# Mutating a minibinder against a Klebsiella pneumoniae fimbrial adhesin

The target is a fimbrial adhesin from Klebsiella pneumoniae, possibly a single domain of it.

Target sequence: MTISLRVDGAEPLTARGHGVLRNDATDDRAQGIGVQLLYHRQPVVLNHEMTLGSASAGRFTLPLTARYYQTRSRITAGQVSAVATYTLHYD

Starting binder: MSYTYKQRFNSDKATEKELKKRYEIPAELDVLKLADKYGVDAIEFDLDLSSGELVAIVKKGGKEKRKVVKDPGNPDDVEEAVEEAIQ

Structure prediction before any mutation:
Amino acid sequence: MTISLRVDGAEPLTARGHGVLRNDATDDRAQGIGVQLLYHRQPVVLNHEMTLGSASAGRFTLPLTARYYQTRSRITAGQVSAVATYTLHYD
Amino acid sequence: MSYTYKQRFNSDKATEKELKKRYEIPAELDVLKLADKYGVDAIEFDLDLSSGELVAIVKKGGKEKRKVVKDPGNPDDVEEAVEEAIQ
């Protein structure tokens, strides 16, 4: 059984290609910060399906982590709101 | 077969001091099969980037139920939270 993952999300212009979600907070928005997604400690390639390999029957858990990512030279503290859509496929 | 869900990330106060924090994010295939079995409209997760608290959110019939995941890094706890939110 082959499993693949697609993570869709809006990217900030200042950090495209780094697995970073744009901060879309509508009030008191933090500036210069996005949310980076990592798979096995490597940035996810957003908006692109990636093949993860095969899995046995039963539980499958993805080794994903998130962290703040500095997208500009200056950071202004504030609110963060970001969203990703995960799509898991398996055959 | 494919399953789609949303992962939300929120913080009331993000500062430069928090750039080193990392948070585990669950992506659990069996949990999504449970949602399909019980006919829910959506499953979402909300991660608070200040505390690391993860909340499972189940939407059904125009209502939502929320359940805190005890240990976000433990797949059993993620599944339990979703099951409890489904009822």
């Amino acid at each position: 059984m082959t499993i693949s993952l697609r993570v869709d999300g809006a990217e900030p212009l200042t950090a495209r290609g780094h697995g970073v979600l744009r901060n879309d907070a509508t009030d008191d928005r933090a500036q210069g910060i996005g949310v980076q997604l990592l798979y096995h400690r490597q940035p996810v390639v957003l908006n692109h399906e990636m093949t993860l390999g095969s899995a046995s029957a039963g539980r499958f858990t993805l080794p994903l982590t998130a962290r703040y990512y500095q997208t500009r030279s200056r950071i202004t503290a504030g609110q963060v709101s970001a969203v990703a859509t995960y799509t898991l496929h398996y055959d | 077969m494919s399953y789609t869900y949303k992962q939300r990330f929120n913080s009331d106060k993000a500062t430069e001091k928090e750039l080193k924090k990392r948070y585990e994010i669950p992506a659990e295939l069996d949990v999504l099969k449970l949602a399909d079995k019980y006919g829910v409209d959506a499953i979402e997760f909300d991660l608070d980037l200040s505390s690391g608290e993860l909340v499972a959110i189940v939407k059904k019939g125009g209502k939502e139920k929320r359940k805190v995941v005890k240990d976000p890094g433990n797949p059993d706890d993620v599944e339990e939270a979703v099951e409890e939110a489904i009822q």

All structures and binding outcomes here are computed predictions, and none has been measured.

## 1. K6Y

The mutation K6Y is predicted to be damaging. In the binder's first strand, K6 lies against target V83, whereas tyrosine only grazes V83, A84 and T85. Lysine's flexible hydrocarbon stem may fit this surface better than a rigid ring.

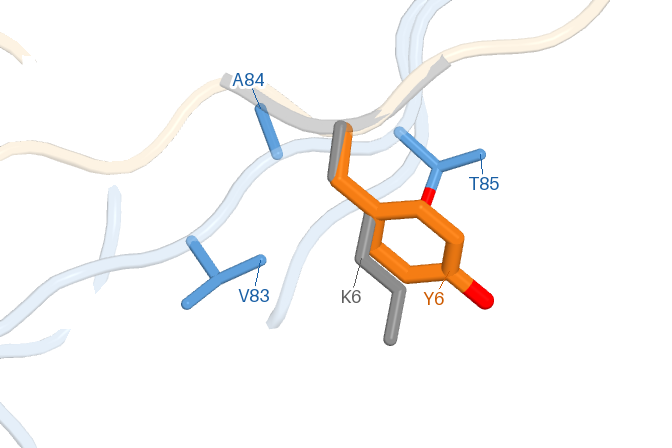
K6Y beside target V83, A84 and T85, with the old side chain gray, the new one orange and target residues blue. The close-ups each come from a single predicted structure, whose polar contacts are dashed; only those that persist from model to model count as bonds in the text.

## 2. A14I

With A14I, the variant is inferior to the start by the score. This binder loop residue keeps its contact with target Y68 and its backbone hydrogen bond to G78, and now reaches V80. The added contact brings no benefit, perhaps because a branched side chain crowds the site.

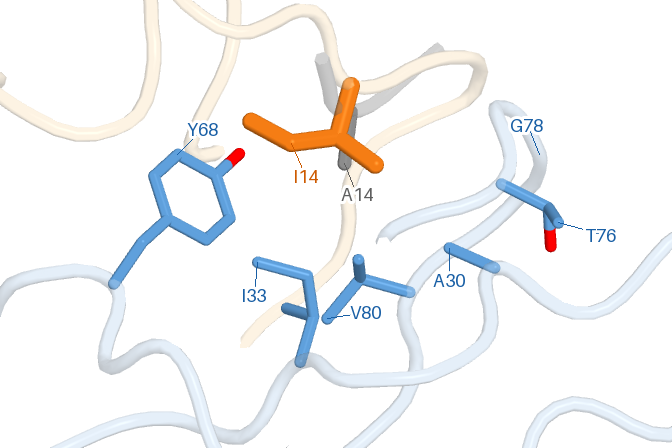
A14I among target I33, Y68, G78 and V80.

## 3. S2N and L19I

Together, S2N and L19I are predicted to be tolerated, without improvement. On the binder's strand, N2 adds target T87 to the existing H89 contact. In the loop, I19 retains target Y68 and I75 and adds I33. Binder E24 also gains a salt bridge to target R41, but these additions yield no net advantage, and the starting design stays.

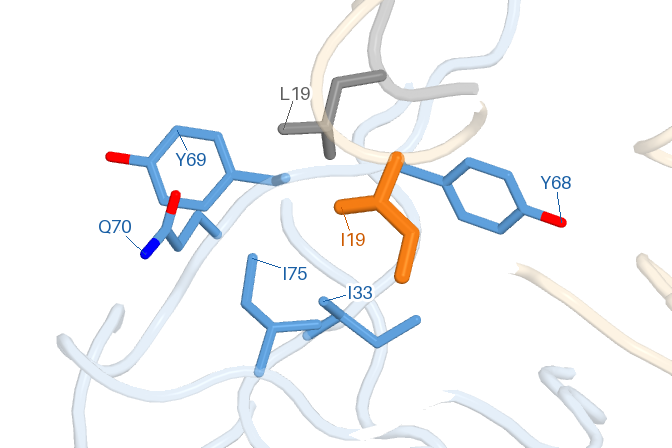
L19I near target I33, Y68 and I75.

## 4. L19Y and L49V

The variant carrying L19Y and L49V is far inferior by the score. Binder Y19 keeps target Y68 and I75 and adds I33, but shortening loop residue L49 removes its contact with target Y68. Binder F9 also stops packing against target A82. Lost hydrophobic support may be responsible, though neither mutation is tested alone.

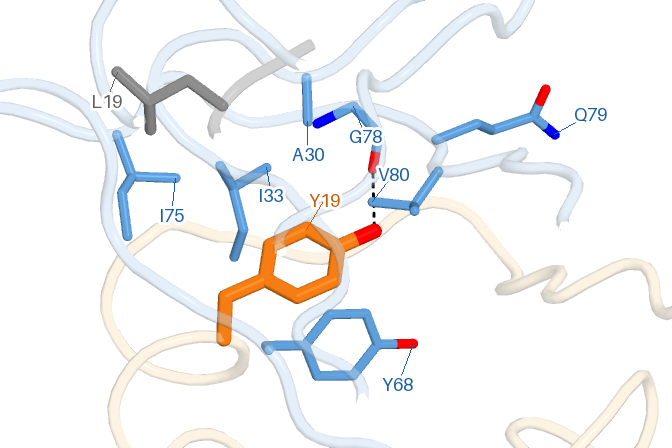
L19Y near target I33, Y68 and I75, with the old binder overlaid on the new pose.

## 5. D12E and A14M

Combining D12E with A14M is predicted to be damaging. Either acid at binder loop position 12 merely brushes target G78 and Q79, while M14 preserves alanine's contacts with target Y68 and G78. As with A14I, extra bulk may be unwelcome, although D12E could contribute.

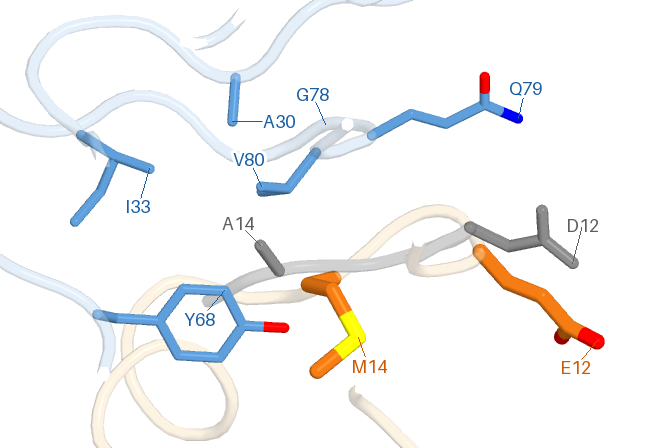
A14M and D12E beside target Y68, G78, Q79 and V80.

## 6. Y23T

Y23T leaves the score essentially unchanged. The binder loop loses its backbone hydrogen bond to target A66, while binder E28 gains one to target L64. The loop appears to trade one attachment for another, and the mutation is not kept.

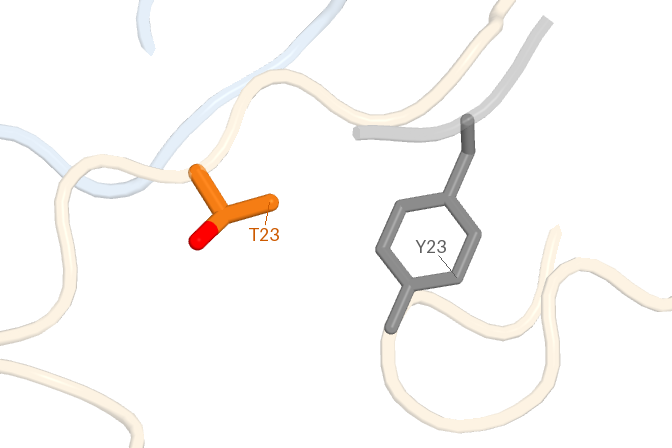
Y23T with the old binder overlaid on the new pose and no target residue near enough to draw.

## 7. L19F and I25F

L19F and I25F are predicted to be tolerated as a pair. Binder F19 extends its contacts to target I33 and A77. Farther along the loop, F25 gives up isoleucine's packing against target L64, T65, A66 and Y86, and its backbone bond moves from L64 to A66. Gains and losses may cancel, and neither mutation is retained.

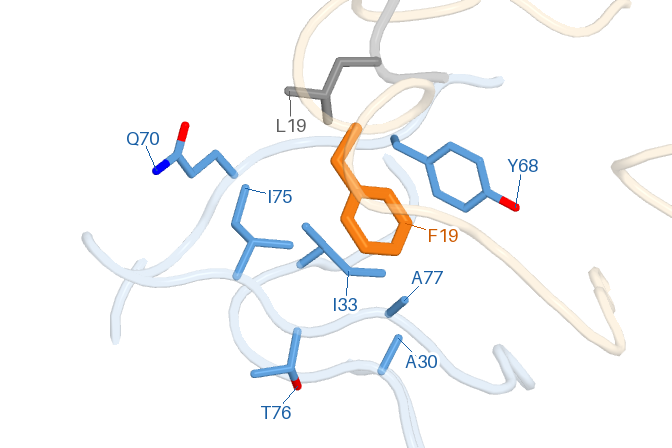
L19F among target I33, Y68, I75 and A77.

## 8. K13R

The K13R variant is level with the start by the score. Lysine in this binder loop only skims target G78, and arginine skims A77 and G78. Exchanging positive side chains at such a peripheral position plausibly matters little, and K13 stays.

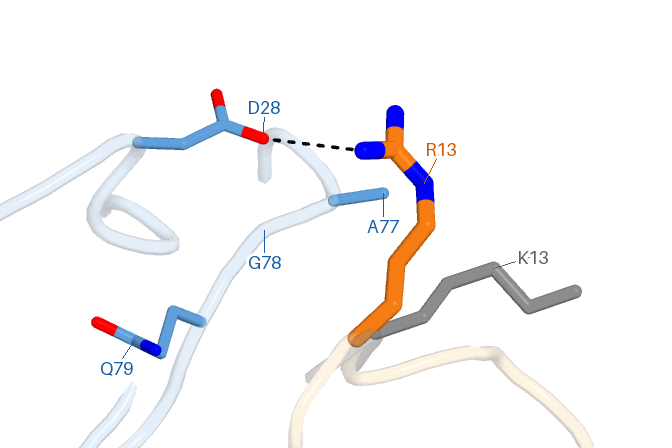
K13R near target A77, G78 and Q79.

## 9. N10W and L49Y

Introducing N10W and L49Y is predicted to be severely damaging. Tryptophan forfeits the hydrogen bond from binder strand residue N10 to target S81, although binder R8 picks one up. Binder Y49 touches target A66 as well as Y68, while binder M1 and F9 lose packing against target Y90 and A82, respectively. Either larger ring might disturb how the strand sits.

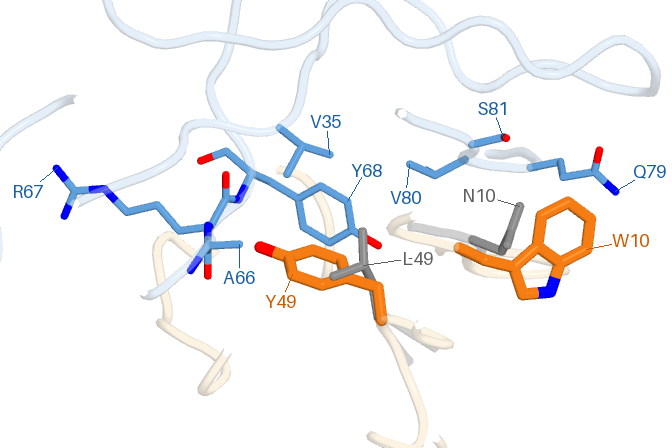
L49Y and N10W with target A66, Y68, V80 and S81.

## 10. Q7I

Q7I is superior to the start by the score and gives the best design so far. The contacts alone do not explain this: both binder residues form a backbone hydrogen bond with target A84 and rest against Y86. Isoleucine favors strand geometry and is nonpolar, so it may suit this position beside an aromatic ring better than glutamine.

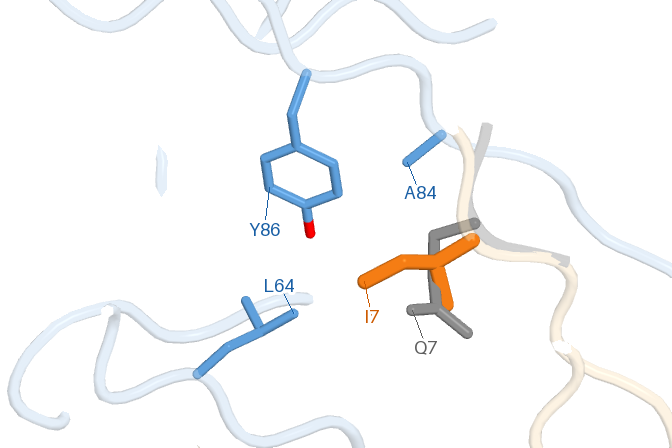
Q7I beside target L64, A84 and Y86.

## 11. Y5R and I7E

Applied to the Q7I design, Y5R and I7E are predicted to be highly damaging. Binder Y5 and I7 both lean on target Y86 and pair their backbones with Y86 and A84, respectively. The variant cannot be placed reliably, so its contacts are unknown. Putting charges into this largely nonpolar patch is a likely cause, and both mutations are discarded.

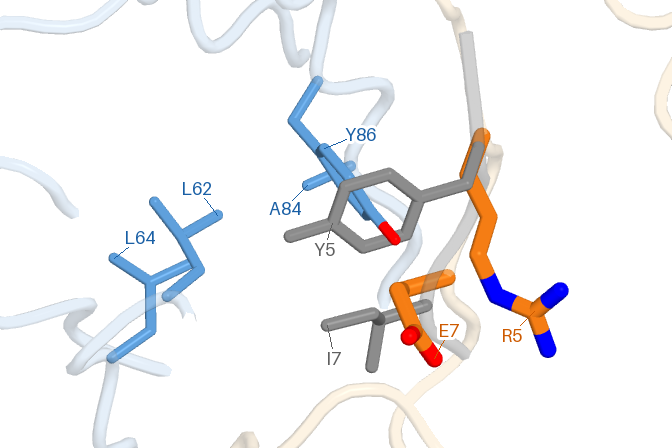
I7E and Y5R with target L62, L64, A84 and Y86.

## 12. L29V and D36E

L29V with D36E, both in the binder's first helix, scores about the same as the best design so far. In that design, binder L29 only brushes target F60, whereas V29 settles against target Y90. Neither acid at position 36 contacts the target steadily. These conservative changes are not carried forward.

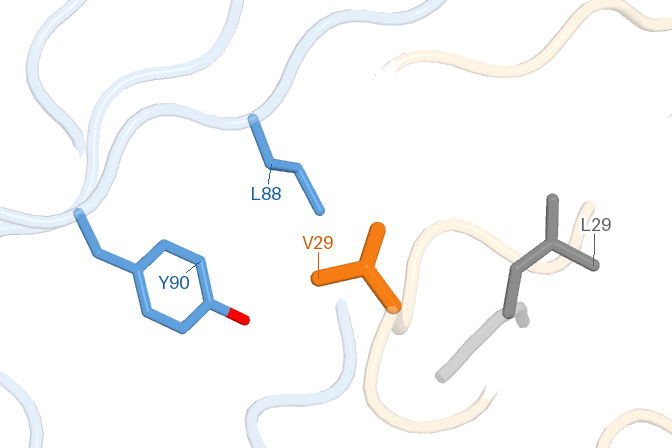
L29V near target L88 and Y90, with the old binder overlaid on the new pose.

## 13. A27G and E79L

The pair A27G and E79L is predicted to be advantageous, and both join Q7I. Binder A27 lightly touches target L62 and L64, whereas G27 forms a backbone hydrogen bond with L62. In the binder's second helix, E79 has no stable target contact in the Q7I design, and L79 just reaches target R59. Glycine's flexibility may help the loop align, but the two mutations' effects cannot be separated.

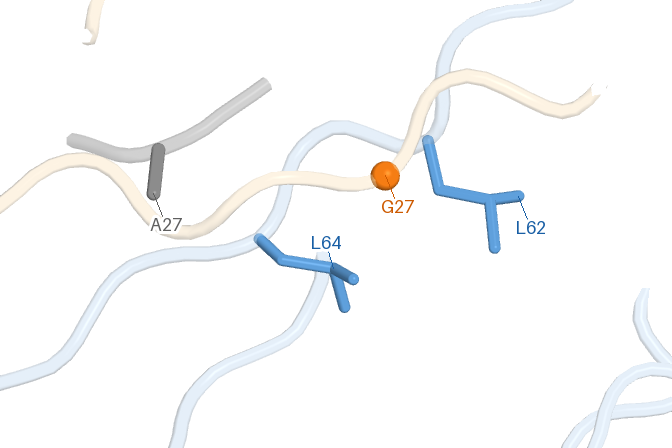
A27G beside target L62 and L64, with the old binder overlaid on the new pose.

## 14. Y23F and E28D

Adding Y23F and E28D makes a variant superior by the score, and it becomes the best design so far. Binder F23 lacks the hydroxyl but keeps the backbone bond to target A66. Binder D28 preserves the salt bridge to target R59 while losing a hydrogen bond to T61. Binder D30 and P75 gain contacts with R59, so a better fit around this arginine is possible, though neither mutation can be credited alone.

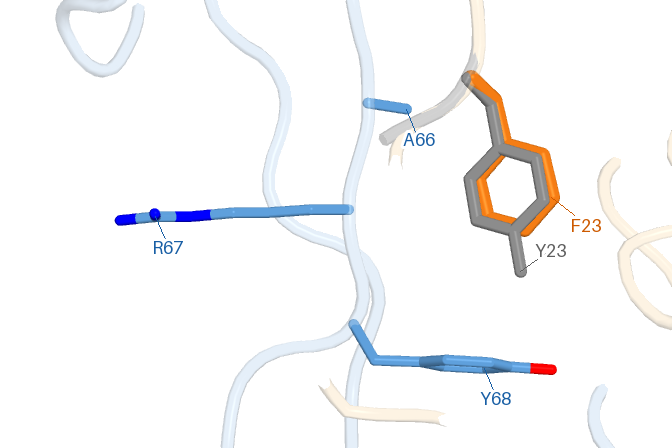
Y23F beside target A66, R67 and Y68.

## 15. Y3K and R22A

With Y3K and R22A, the variant is inferior by the score to the best design so far. Binder K3 keeps the strand's backbone bond to target L88 and adds contact with Y90. R22A removes a positive charge near target R67, but also the packing against it. Binder T15 and L19 lose target A77 and I33, respectively. A looser loop may outweigh any relief of repulsion, although Y3K could also be responsible.

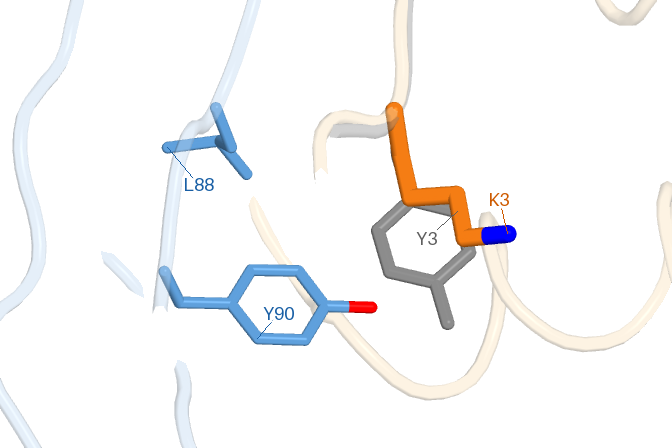
Y3K near target L88 and Y90.

## 16. S2R and E24D

S2R plus E24D is predicted to be tolerated, with no gain. Binder R2 lies against target T87 and H89, which serine hardly reaches, while either acid at loop position 24 only grazes target L64 and T65. As in the S2N variant, more contact at position 2 brings no evident benefit, and neither mutation is kept.

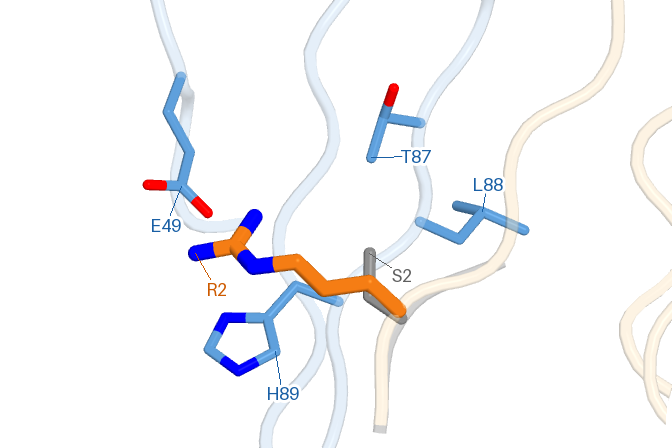
S2R beside target T87, L88 and H89.

## What the target wants from a binder

The best design overall carries Q7I, Y23F, A27G, E28D and E79L. It is far superior to the start by the score, and its interface is predicted with confidence.

Final binder: MSYTYKIRFNSDKATEKELKKRFEIPGDLDVLKLADKYGVDAIEFDLDLSSGELVAIVKKGGKEKRKVVKDPGNPDDVLEAVEEAIQ

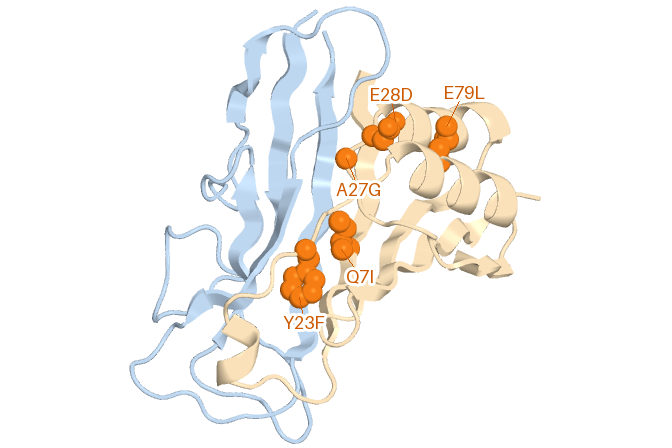
The final complex, with the target pale blue, the binder pale orange and side chains that differ from the start as orange spheres.

The predictions favor a binder strand whose backbone pairs with the target from V80 to Y90. Its key side chains are aromatic or nonpolar: Y5 and I7 against target Y86, and F9 against target L21, V35, L37 and A82. Lysine is preferred to tyrosine at binder position 6.

Around target Y68, the favored binder has a small A14 and leucines at 19 and 49, though position 19 also accepts isoleucine or phenylalanine in the pairs tested. Binder F23, I25 and G27 supply backbone bonds to target A66, L64 and L62, while acidic binder residues D28, D30 and D76 meet target R59.

The predictions argue against charging binder positions 5 and 7 together or enlarging A14. They also suggest caution in replacing N10, R22 or L49, although each is changed only alongside another mutation. Extra contacts alone are a poor guide, since several variants add them without any predicted improvement.